# A Minibinder Against a Bifunctional Dihydroneopterin Aldolase/Epimerase

The binder covers a mixed surface on its target: a short stretch of helix carrying two acids, neighboring strand residues, and two loops, one of which offers a lysine and several greasy side chains. The target is the bifunctional dihydroneopterin aldolase/7,8-dihydroneopterin epimerase from Verrucomicrobiota, an enzyme of folate biosynthesis. Every structure and every verdict on binding below was computed; none was measured.

Target sequence: MTTVNEIFIKALAVDVHIGVPDEERAQPQRIHLDITIIPRVPFDALDDDITRTVDYDAASQSIVRLAQARPRRLIETLASEISRMLVRDYPAASATVEIRKVILPNTKYVAVRHTAYAEE

Starting minibinder, 93 residues: NKFKEEVLEAYDLIMRGKAPSFRERFIARYVYYRFIVLGEEKFDLEDVEIIIDQVESRIDYLKKKGIDPSGLEKLLEVLKKIRKYLEEKEAKQ

Two binder helices did most of the work in the starting model. On helix 2, F22 and R25 faced the target's E23 and E24, while F26, Y30, Y33 and R34 lay along its loop from V102 to K108. On helix 3 and just before it, the binder's D44, E46 and D47 surrounded the target's K108. Farther along, D53, Q54, S57, R58 and Y61 reached the target's D15, Q27, P28, R30 and H32. This design was the first template.

## 1. F22->Y and Y33->I

Binder F22 lay against the target's E23 and E24, and binder Y33 against P105 and N106. The first replacement added a hydroxyl to a ring; the second exchanged a ring for a branched aliphatic chain.

The pair was disfavored by the calculation, so the template stayed. Y22 kept both contacts, and its backbone gained a hydrogen bond to E23. I33 touched P105 but no longer N106, and binder I50 lost V102. The smaller side chain at 33 may have covered the loop less well.

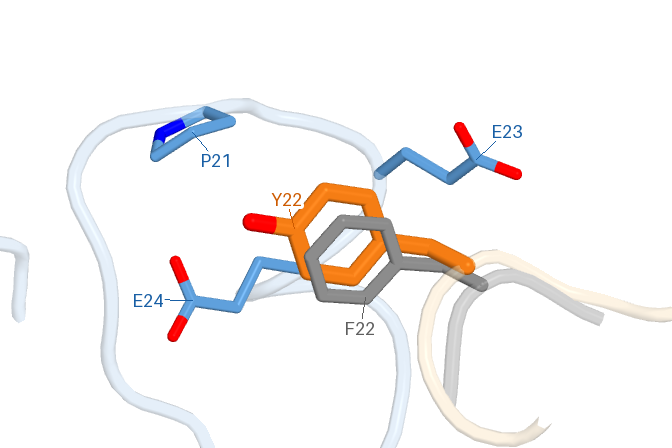
Close-up of F22->Y beside target residues P21, E23 and E24, with the old side chain gray, the new one orange and the target blue. Only one of the repeated predictions is pictured each time, with dashes for its possible hydrogen bonds; some don't hold up in repeat predictions, and the text doesn't count them.

## 2. R34->Y and Q54->E

Binder R34 hydrogen-bonded to the backbone of the target's P105 and T107 and lay along K108, despite the like charge. Binder Q54 hydrogen-bonded to the backbone of R30 and touched V102.

Computed binding went down sharply, and the template was kept. The variant was not modelled securely enough for its new contacts to be read. Tyrosine lacks arginine's charge and its several hydrogen-bonding groups, which may have cost the loop a partner, though Q54->E could equally be to blame.

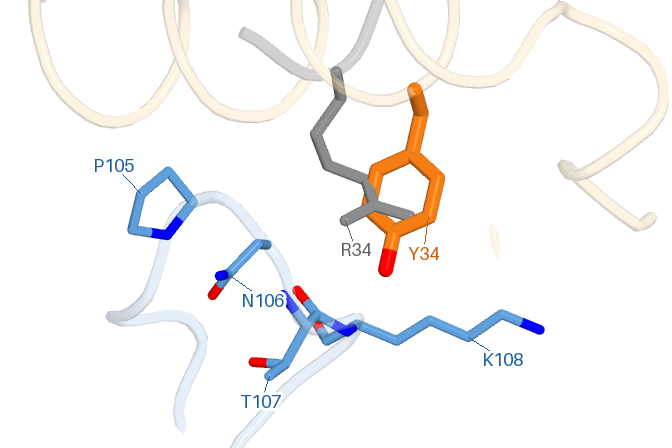
Close-up of R34->Y with target residues P105, N106, T107 and K108.

## 3. R25->M and D53->A

Binder R25 formed a salt bridge with the target's E23. Binder D53 paired with R30 in another and hydrogen-bonded to H32. Both replacements removed a charge.

The result was a much poorer predicted binder, and the template did not change. Again the contacts could not be read with confidence. Losing two charges that faced opposite charges is the likely reason, but the step cannot divide the blame.

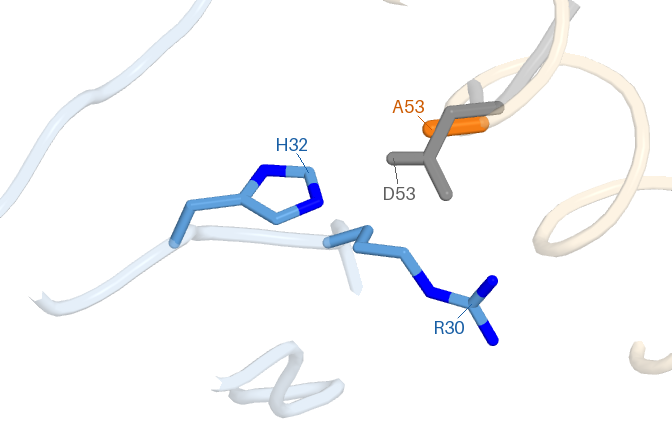
Close-up of D53->A with target residues R30 and H32.

## 4. F26->L, Y30->V and S57->P

Binder F26 touched the target's V102 and I103. Binder Y30 packed against V102 and P105 and hydrogen-bonded to the backbone of T107 and K108. Binder S57 hydrogen-bonded to D15 and lay against R30.

Together these replacements were predicted to destabilize the complex severely, so none was carried forward. L26 kept only I103, V30 only P105, and P57 only R30. The backbone of binder F22 gained a hydrogen bond to E23, but I50 lost V102 and D53 lost its salt bridge with R30. That lost charge pairing probably contributed.

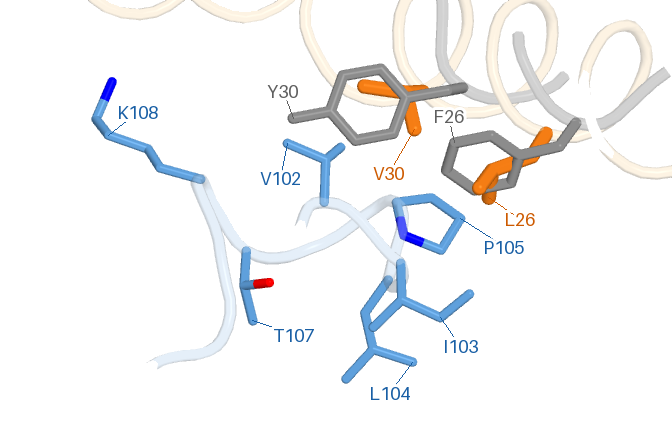
Close-up of Y30->V and F26->L with target residues V102, I103, L104, P105, T107 and K108.

## 5. Y33->D and I50->L

Binder Y33 still lay against the target's P105 and N106. Binder I50 touched V102 and the side chain of K108. One replacement put an acid where a ring had been; the other only moved a branch point.

Predicted affinity decreased greatly, leaving the template as it was. D33 reached P105 alone, and L50 kept K108 but not V102. Binder R34 shifted its packing from K108 to P105. A small, charged side chain is probably a poor substitute for an aromatic ring beside a proline.

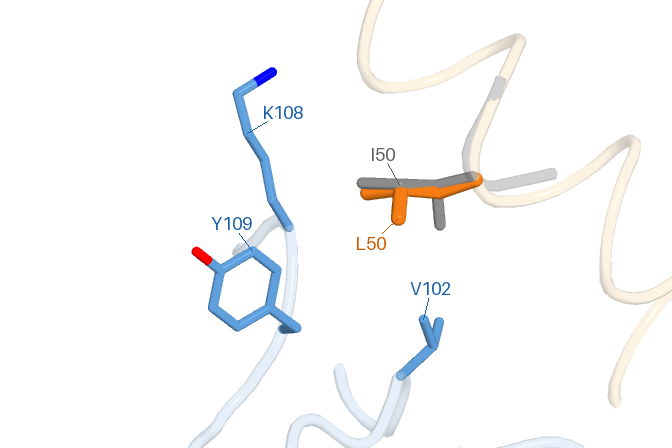
Close-up of I50->L with target residues V102, K108 and Y109.

## 6. F26->T and Y61->F

Binder F26 touched the target's V102 and I103, and binder Y61 lay against Q27 and P28. Threonine is smaller and more polar than phenylalanine; Y61->F removed just a hydroxyl.

This pair was favored by the calculation, and both replacements entered the template. T26 kept I103 alone, while F61 kept both of its neighbors. Elsewhere, binder Y30 gained packing against K108 and I50 lost it. These contacts do not clearly explain the gain, and neither replacement can be credited separately.

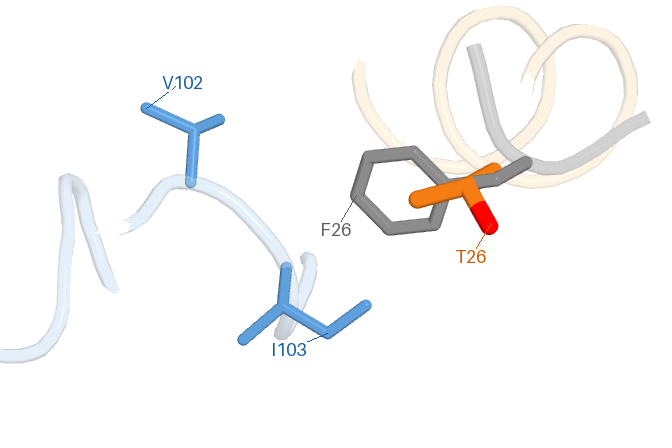
Close-up of F26->T with target residues V102 and I103.

## 7. S21->Q and R23->N

In the new template, binder S21 made only marginal contact with the target's Q27. Binder R23 packed against Q29 and hydrogen-bonded to it and to the backbone of V102.

The double variant was a far poorer predicted binder and was dropped. Q21 did gain packing and a hydrogen bond with Q27, and N23 hydrogen-bonded to the backbone of P28. However, binder Y30 lost L104 and P105, and R34 lost its hydrogen bond to the backbone of P105. The weaker hold on that loop may have outweighed the local gains.

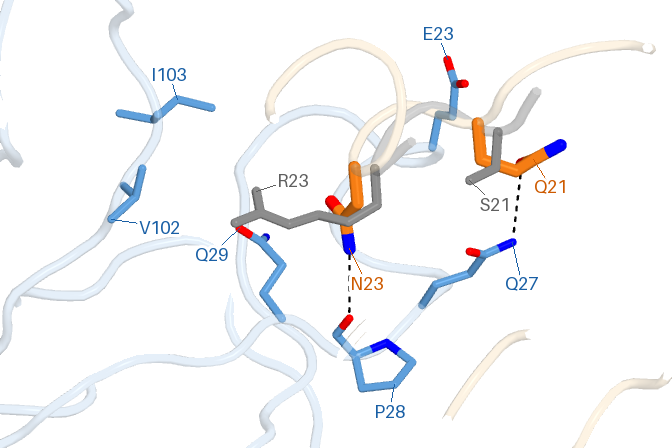
Close-up of R23->N and S21->Q with target residues E23, Q27, P28, Q29, V102 and I103.

## 8. F22->A and D47->E

Binder F22 now packed against the target's E23, E24 and I103. Binder D47 held a salt bridge with K108, and its replacement kept the charge on a longer side chain.

Computed binding dropped steeply, so the template stood. No trustworthy contacts emerged for either new residue. Alanine offers far less surface than phenylalanine, a plausible cause, although D47->E was not tested apart from it.

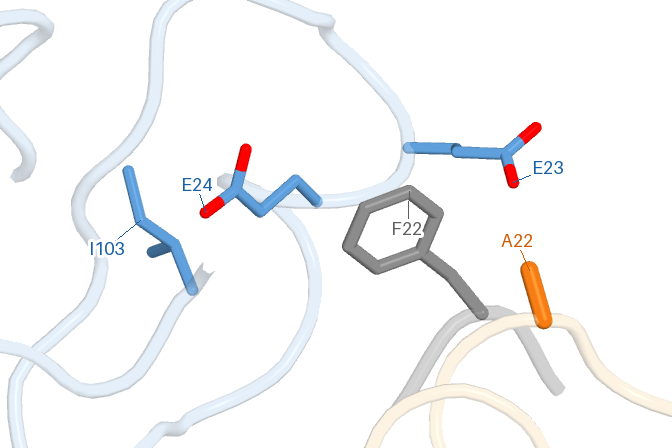
Close-up of F22->A with target residues E23, E24 and I103.

## 9. E46->K, I50->F and D53->V

Binder E46 packed against the target's K108 and formed a salt bridge with it. Binder I50 touched V102. Binder D53 paired with R30 and hydrogen-bonded to H32.

The calculation strongly disfavored the triple variant, which was not kept. Its placement on the target was too uncertain to interpret in detail. Charge offers the simplest reading: K46 would put a positive side chain near the target's lysine, and V53 has no charge to offer R30.

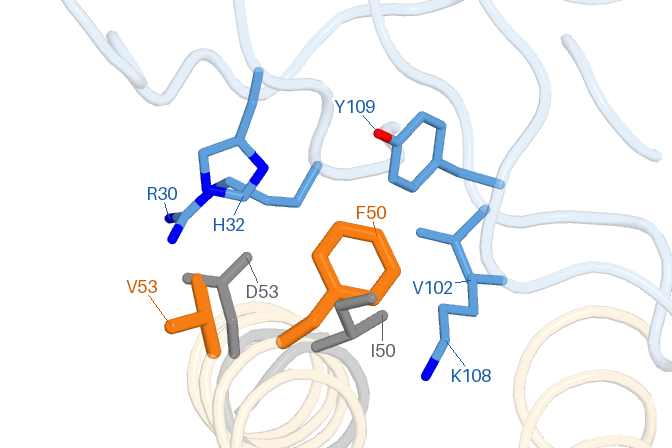
D53->V and I50->F laid onto the earlier design's pose, with target residues R30, H32, V102, K108 and Y109.

## 10. Y33->R, D53->N and R58->L

Binder Y33 lay against the target's P105 and N106, D53 kept its links to R30 and H32, and R58 hydrogen-bonded to Q27. Asparagine resembles aspartate in size but is neutral.

These replacements were predicted to destabilize the complex by a wide margin, and the template was retained. The new side chains had no dependable placement. Loss of the negative charge facing R30 may have mattered, but three simultaneous changes leave the cause open.

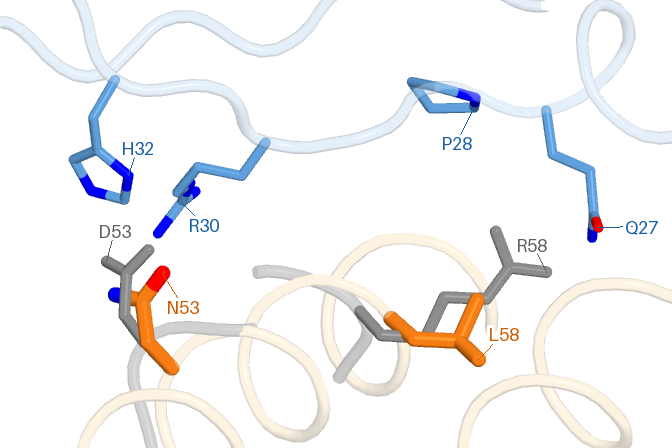
Close-up of D53->N and R58->L with target residues Q27, P28, R30 and H32.

## 11. F22->L, S57->N and F61->Y

Binder F22 packed against the target's E23, E24 and I103. Binder S57 hydrogen-bonded to D15 and touched R30, and F61 lay against Q27 and P28. The last replacement restored the starting residue.

Predicted affinity decreased strongly, and all three were left behind. L22 no longer reached I103, and Y61 kept P28 but not Q27. N57 preserved both of its predecessor's contacts. Leucine's smaller, non-aromatic side chain may have filled the space less well.

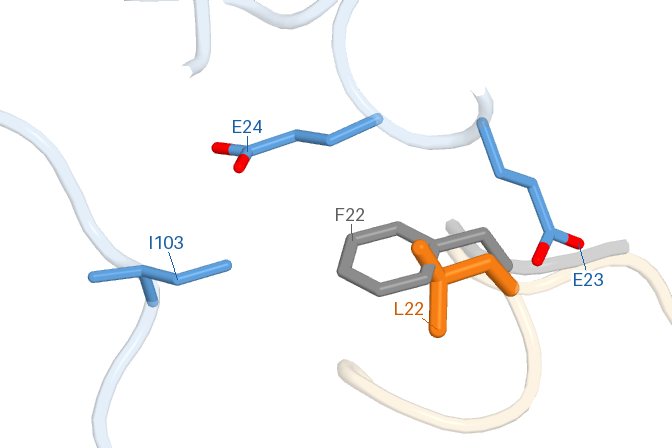
Close-up of F22->L with target residues E23, E24 and I103.

## 12. D44->S and I50->L

Binder D44 made a salt bridge with the target's K108, and binder I50 packed against V102.

The variant was a much poorer predicted binder, so the template was unchanged. L50 still touched V102, but S44 made no lasting contact with the target. Binder E46 also lost its packing on K108, and R34 its hydrogen bond to the backbone of P105. Removing a negative charge beside the lysine is the likeliest reason.

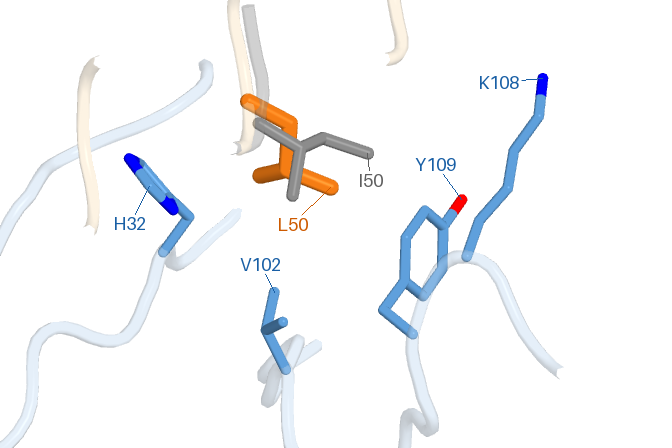
Close-up of I50->L with target residues H32, V102, K108 and Y109.

## 13. R23->N and R25->E

Binder R23 hydrogen-bonded to the target's Q29 and to the backbone of V102; binder R25 formed a salt bridge with E23. The second replacement reversed a charge.

Computed binding fell heavily, and neither residue was adopted. The model gave no reliable view of the altered contacts. An acid at 25 would face the target's own acid at E23, so repulsion probably played a part.

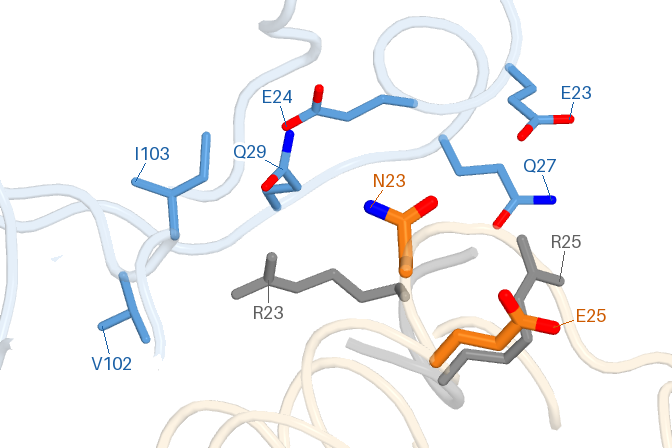
Close-up of R23->N and R25->E with target residues E23, E24, Q27, Q29, V102 and I103.

## 14. Q54->L and F61->Y

Binder Q54 hydrogen-bonded to the backbone of the target's R30 and packed against V102. Binder F61 lay against Q27 and P28.

The calculation came out heavily against this pair, and the template remained in place. Y61 kept both neighbors. L54 packed against R30 and V102 but, being nonpolar, could not replace the hydrogen bond, a probable cost. Binder Y30 also lost L104 and P105, and R34 lost the backbone of P105.

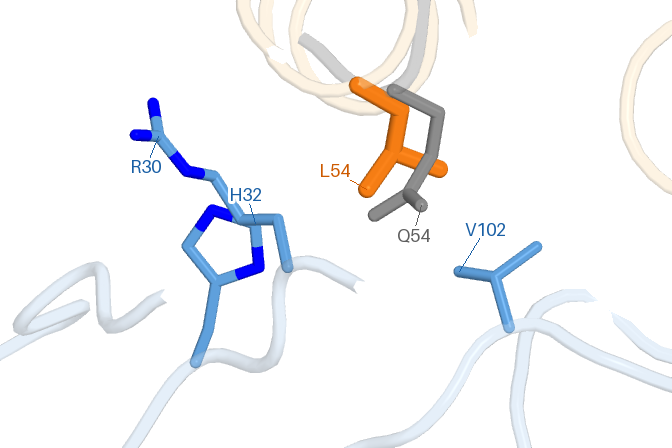
Close-up of Q54->L with target residues R30, H32 and V102.

## 15. R23->I, R29->E and Y30->F

Binder R23 hydrogen-bonded to the target's Q29 and the backbone of V102. Binder R29 only grazed P105. Binder Y30 packed against V102, L104, P105 and K108 and hydrogen-bonded to the backbone of K108.

Together the replacements made a far poorer predicted binder and were set aside. I23 packed against Q27 and Q29, E29 still grazed P105, and F30 kept only V102 and K108. Binder R34 and I50 lost contacts too. The hydrogen bonds that isoleucine and phenylalanine side chains cannot make may account for part of the loss.

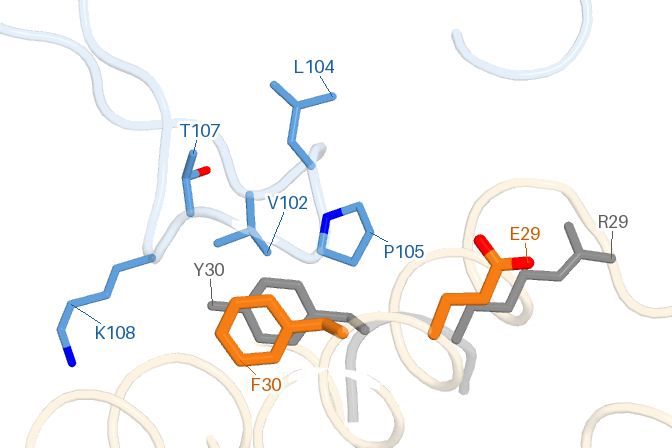
Close-up of Y30->F and R29->E with target residues V102, L104, P105, T107 and K108.

## 16. F22->Y and D44->S

Binder F22 packed against the target's E23, E24 and I103, and binder D44 held its salt bridge with K108. Both replacements had appeared before, with other partners.

Again the complex was predicted to be greatly destabilized, and the template held. Y22 kept all three contacts, whereas S44 merely brushed K108. Binder E46 lost its packing on that lysine, and R34 lost the backbone of P105. As in step 12, the missing negative charge is the more likely culprit.

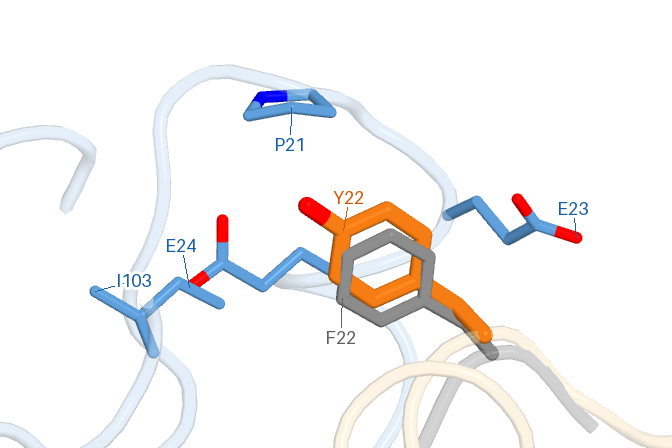
Close-up of F22->Y with target residues P21, E23, E24 and I103.

## 17. S21->R, R34->Y and D53->W

Binder S21 made slight contact with the target's Q27. Binder R34 hydrogen-bonded to the backbone of P105 and T107 close to K108, and D53 paired with R30 and H32.

Predicted affinity decreased markedly, so nothing was carried forward. The new contacts could not be resolved with confidence. Tryptophan is bulky and uncharged, and could not replace aspartate's salt bridge with R30. That may be one cause among several.

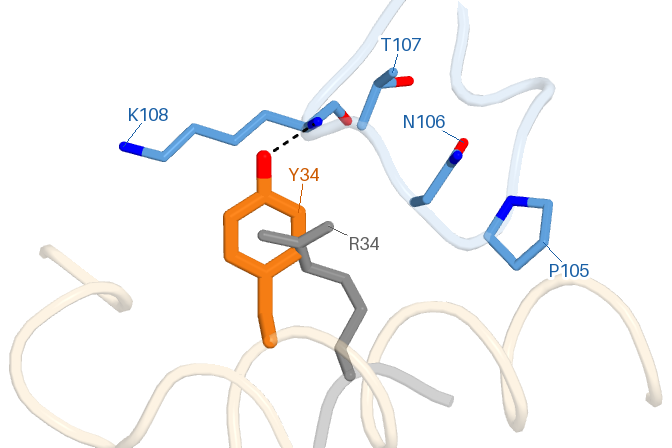
Close-up of R34->Y with target residues P105, N106, T107 and K108.

## 18. R23->Q and Y30->I

Binder R23 hydrogen-bonded to the target's Q29 and the backbone of V102. Binder Y30 packed against V102, L104, P105 and K108, with a hydrogen bond to the backbone of K108.

This pair was a better predicted binder, and both replacements joined the template. Q23 hydrogen-bonded to the backbone of E24 and Q27. I30 packed against V102, I103 and P105, a plausible match of greasy surfaces. Binder R34 gained the backbone of L104 and I50 regained K108, though E46 lost its salt bridge there. The step does not separate the two effects.

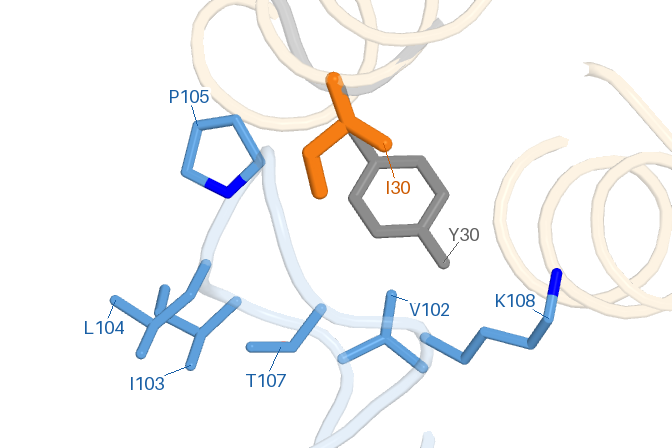
Close-up of Y30->I with target residues V102, I103, L104, P105, T107 and K108.

## 19. Q23->R, L38->Q and V48->A

Binder Q23 hydrogen-bonded to the backbone of the target's E24 and Q27. Binder L38 and V48 had no steady contact with the target. The first replacement restored the starting arginine.

Computed binding went up, and all three were accepted. R23 again packed against Q29 and hydrogen-bonded to the backbone of V102, while Q38 and A48 remained out of contact. The recovered arginine contacts may have helped, but direct contacts cannot show what the other two contributed.

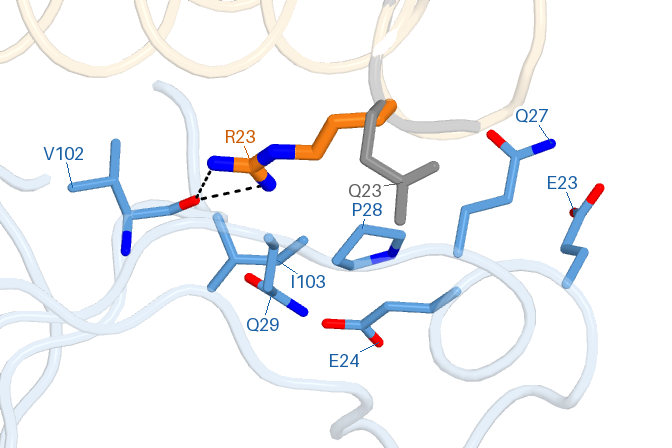
Close-up of Q23->R with target residues E23, E24, Q27, P28, Q29, V102 and I103.

## The final design and what this target wants

The last template was the best design overall, with much stronger computed binding than the start. It differed from the start by T26, I30, Q38, A48 and F61, with R23 back in place.

Final minibinder: NKFKEEVLEAYDLIMRGKAPSFRERTIARIVYYRFIVQGEEKFDLEDAEIIIDQVESRIDFLKKKGIDPSGLEKLLEVLKKIRKYLEEKEAKQ

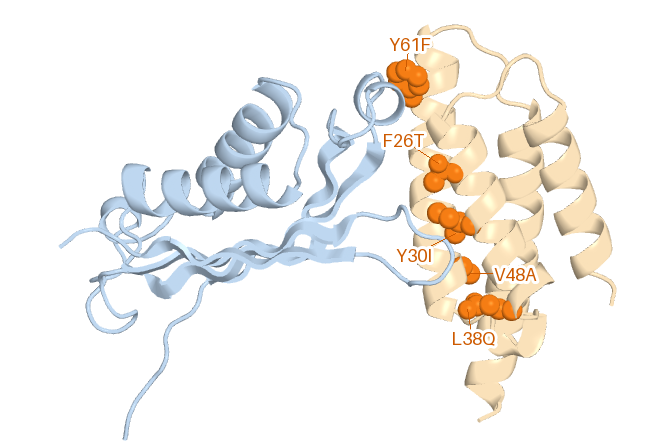
The whole final complex, with the target pale blue, the binder pale orange and the side chains that differ from the start as orange spheres.

The predictions favor matching this target's charges. Around its K108, they favor acids at binder positions 44, 46 and 47: D44->S lost twice, and E46->K lost in a group. D53 suits R30 and H32; alanine, valine, asparagine and tryptophan all fared badly there, though always alongside other changes. R25 suits E23, and an acid there is best avoided.

Polar side chains that reach the backbone also appear valuable. R34 holds the loop from L104 to K108, and Q54 holds R30; neither tyrosine at 34 nor leucine or glutamate at 54 came out ahead. At 23, arginine is the safest choice. Glutamine was accepted once, while asparagine and isoleucine appeared only in losing groups. S57 and R58 are reasonable to keep for D15 and Q27, on thinner evidence.

For the greasy parts of the surface, the predictions favor phenylalanine at 22, isoleucine at 30 and 50, and an aromatic ring at 33. Position 30 was sensitive to shape: valine and phenylalanine sat in losing groups, isoleucine in a winning one. Threonine at 26 and phenylalanine at 61 were accepted together, so their separate worth is unknown, as is that of Q38 and A48, which lie away from the target.

The main things to avoid are lost or reversed charges facing K108, R30 and E23, and nonpolar replacements where a side chain holds the target's backbone.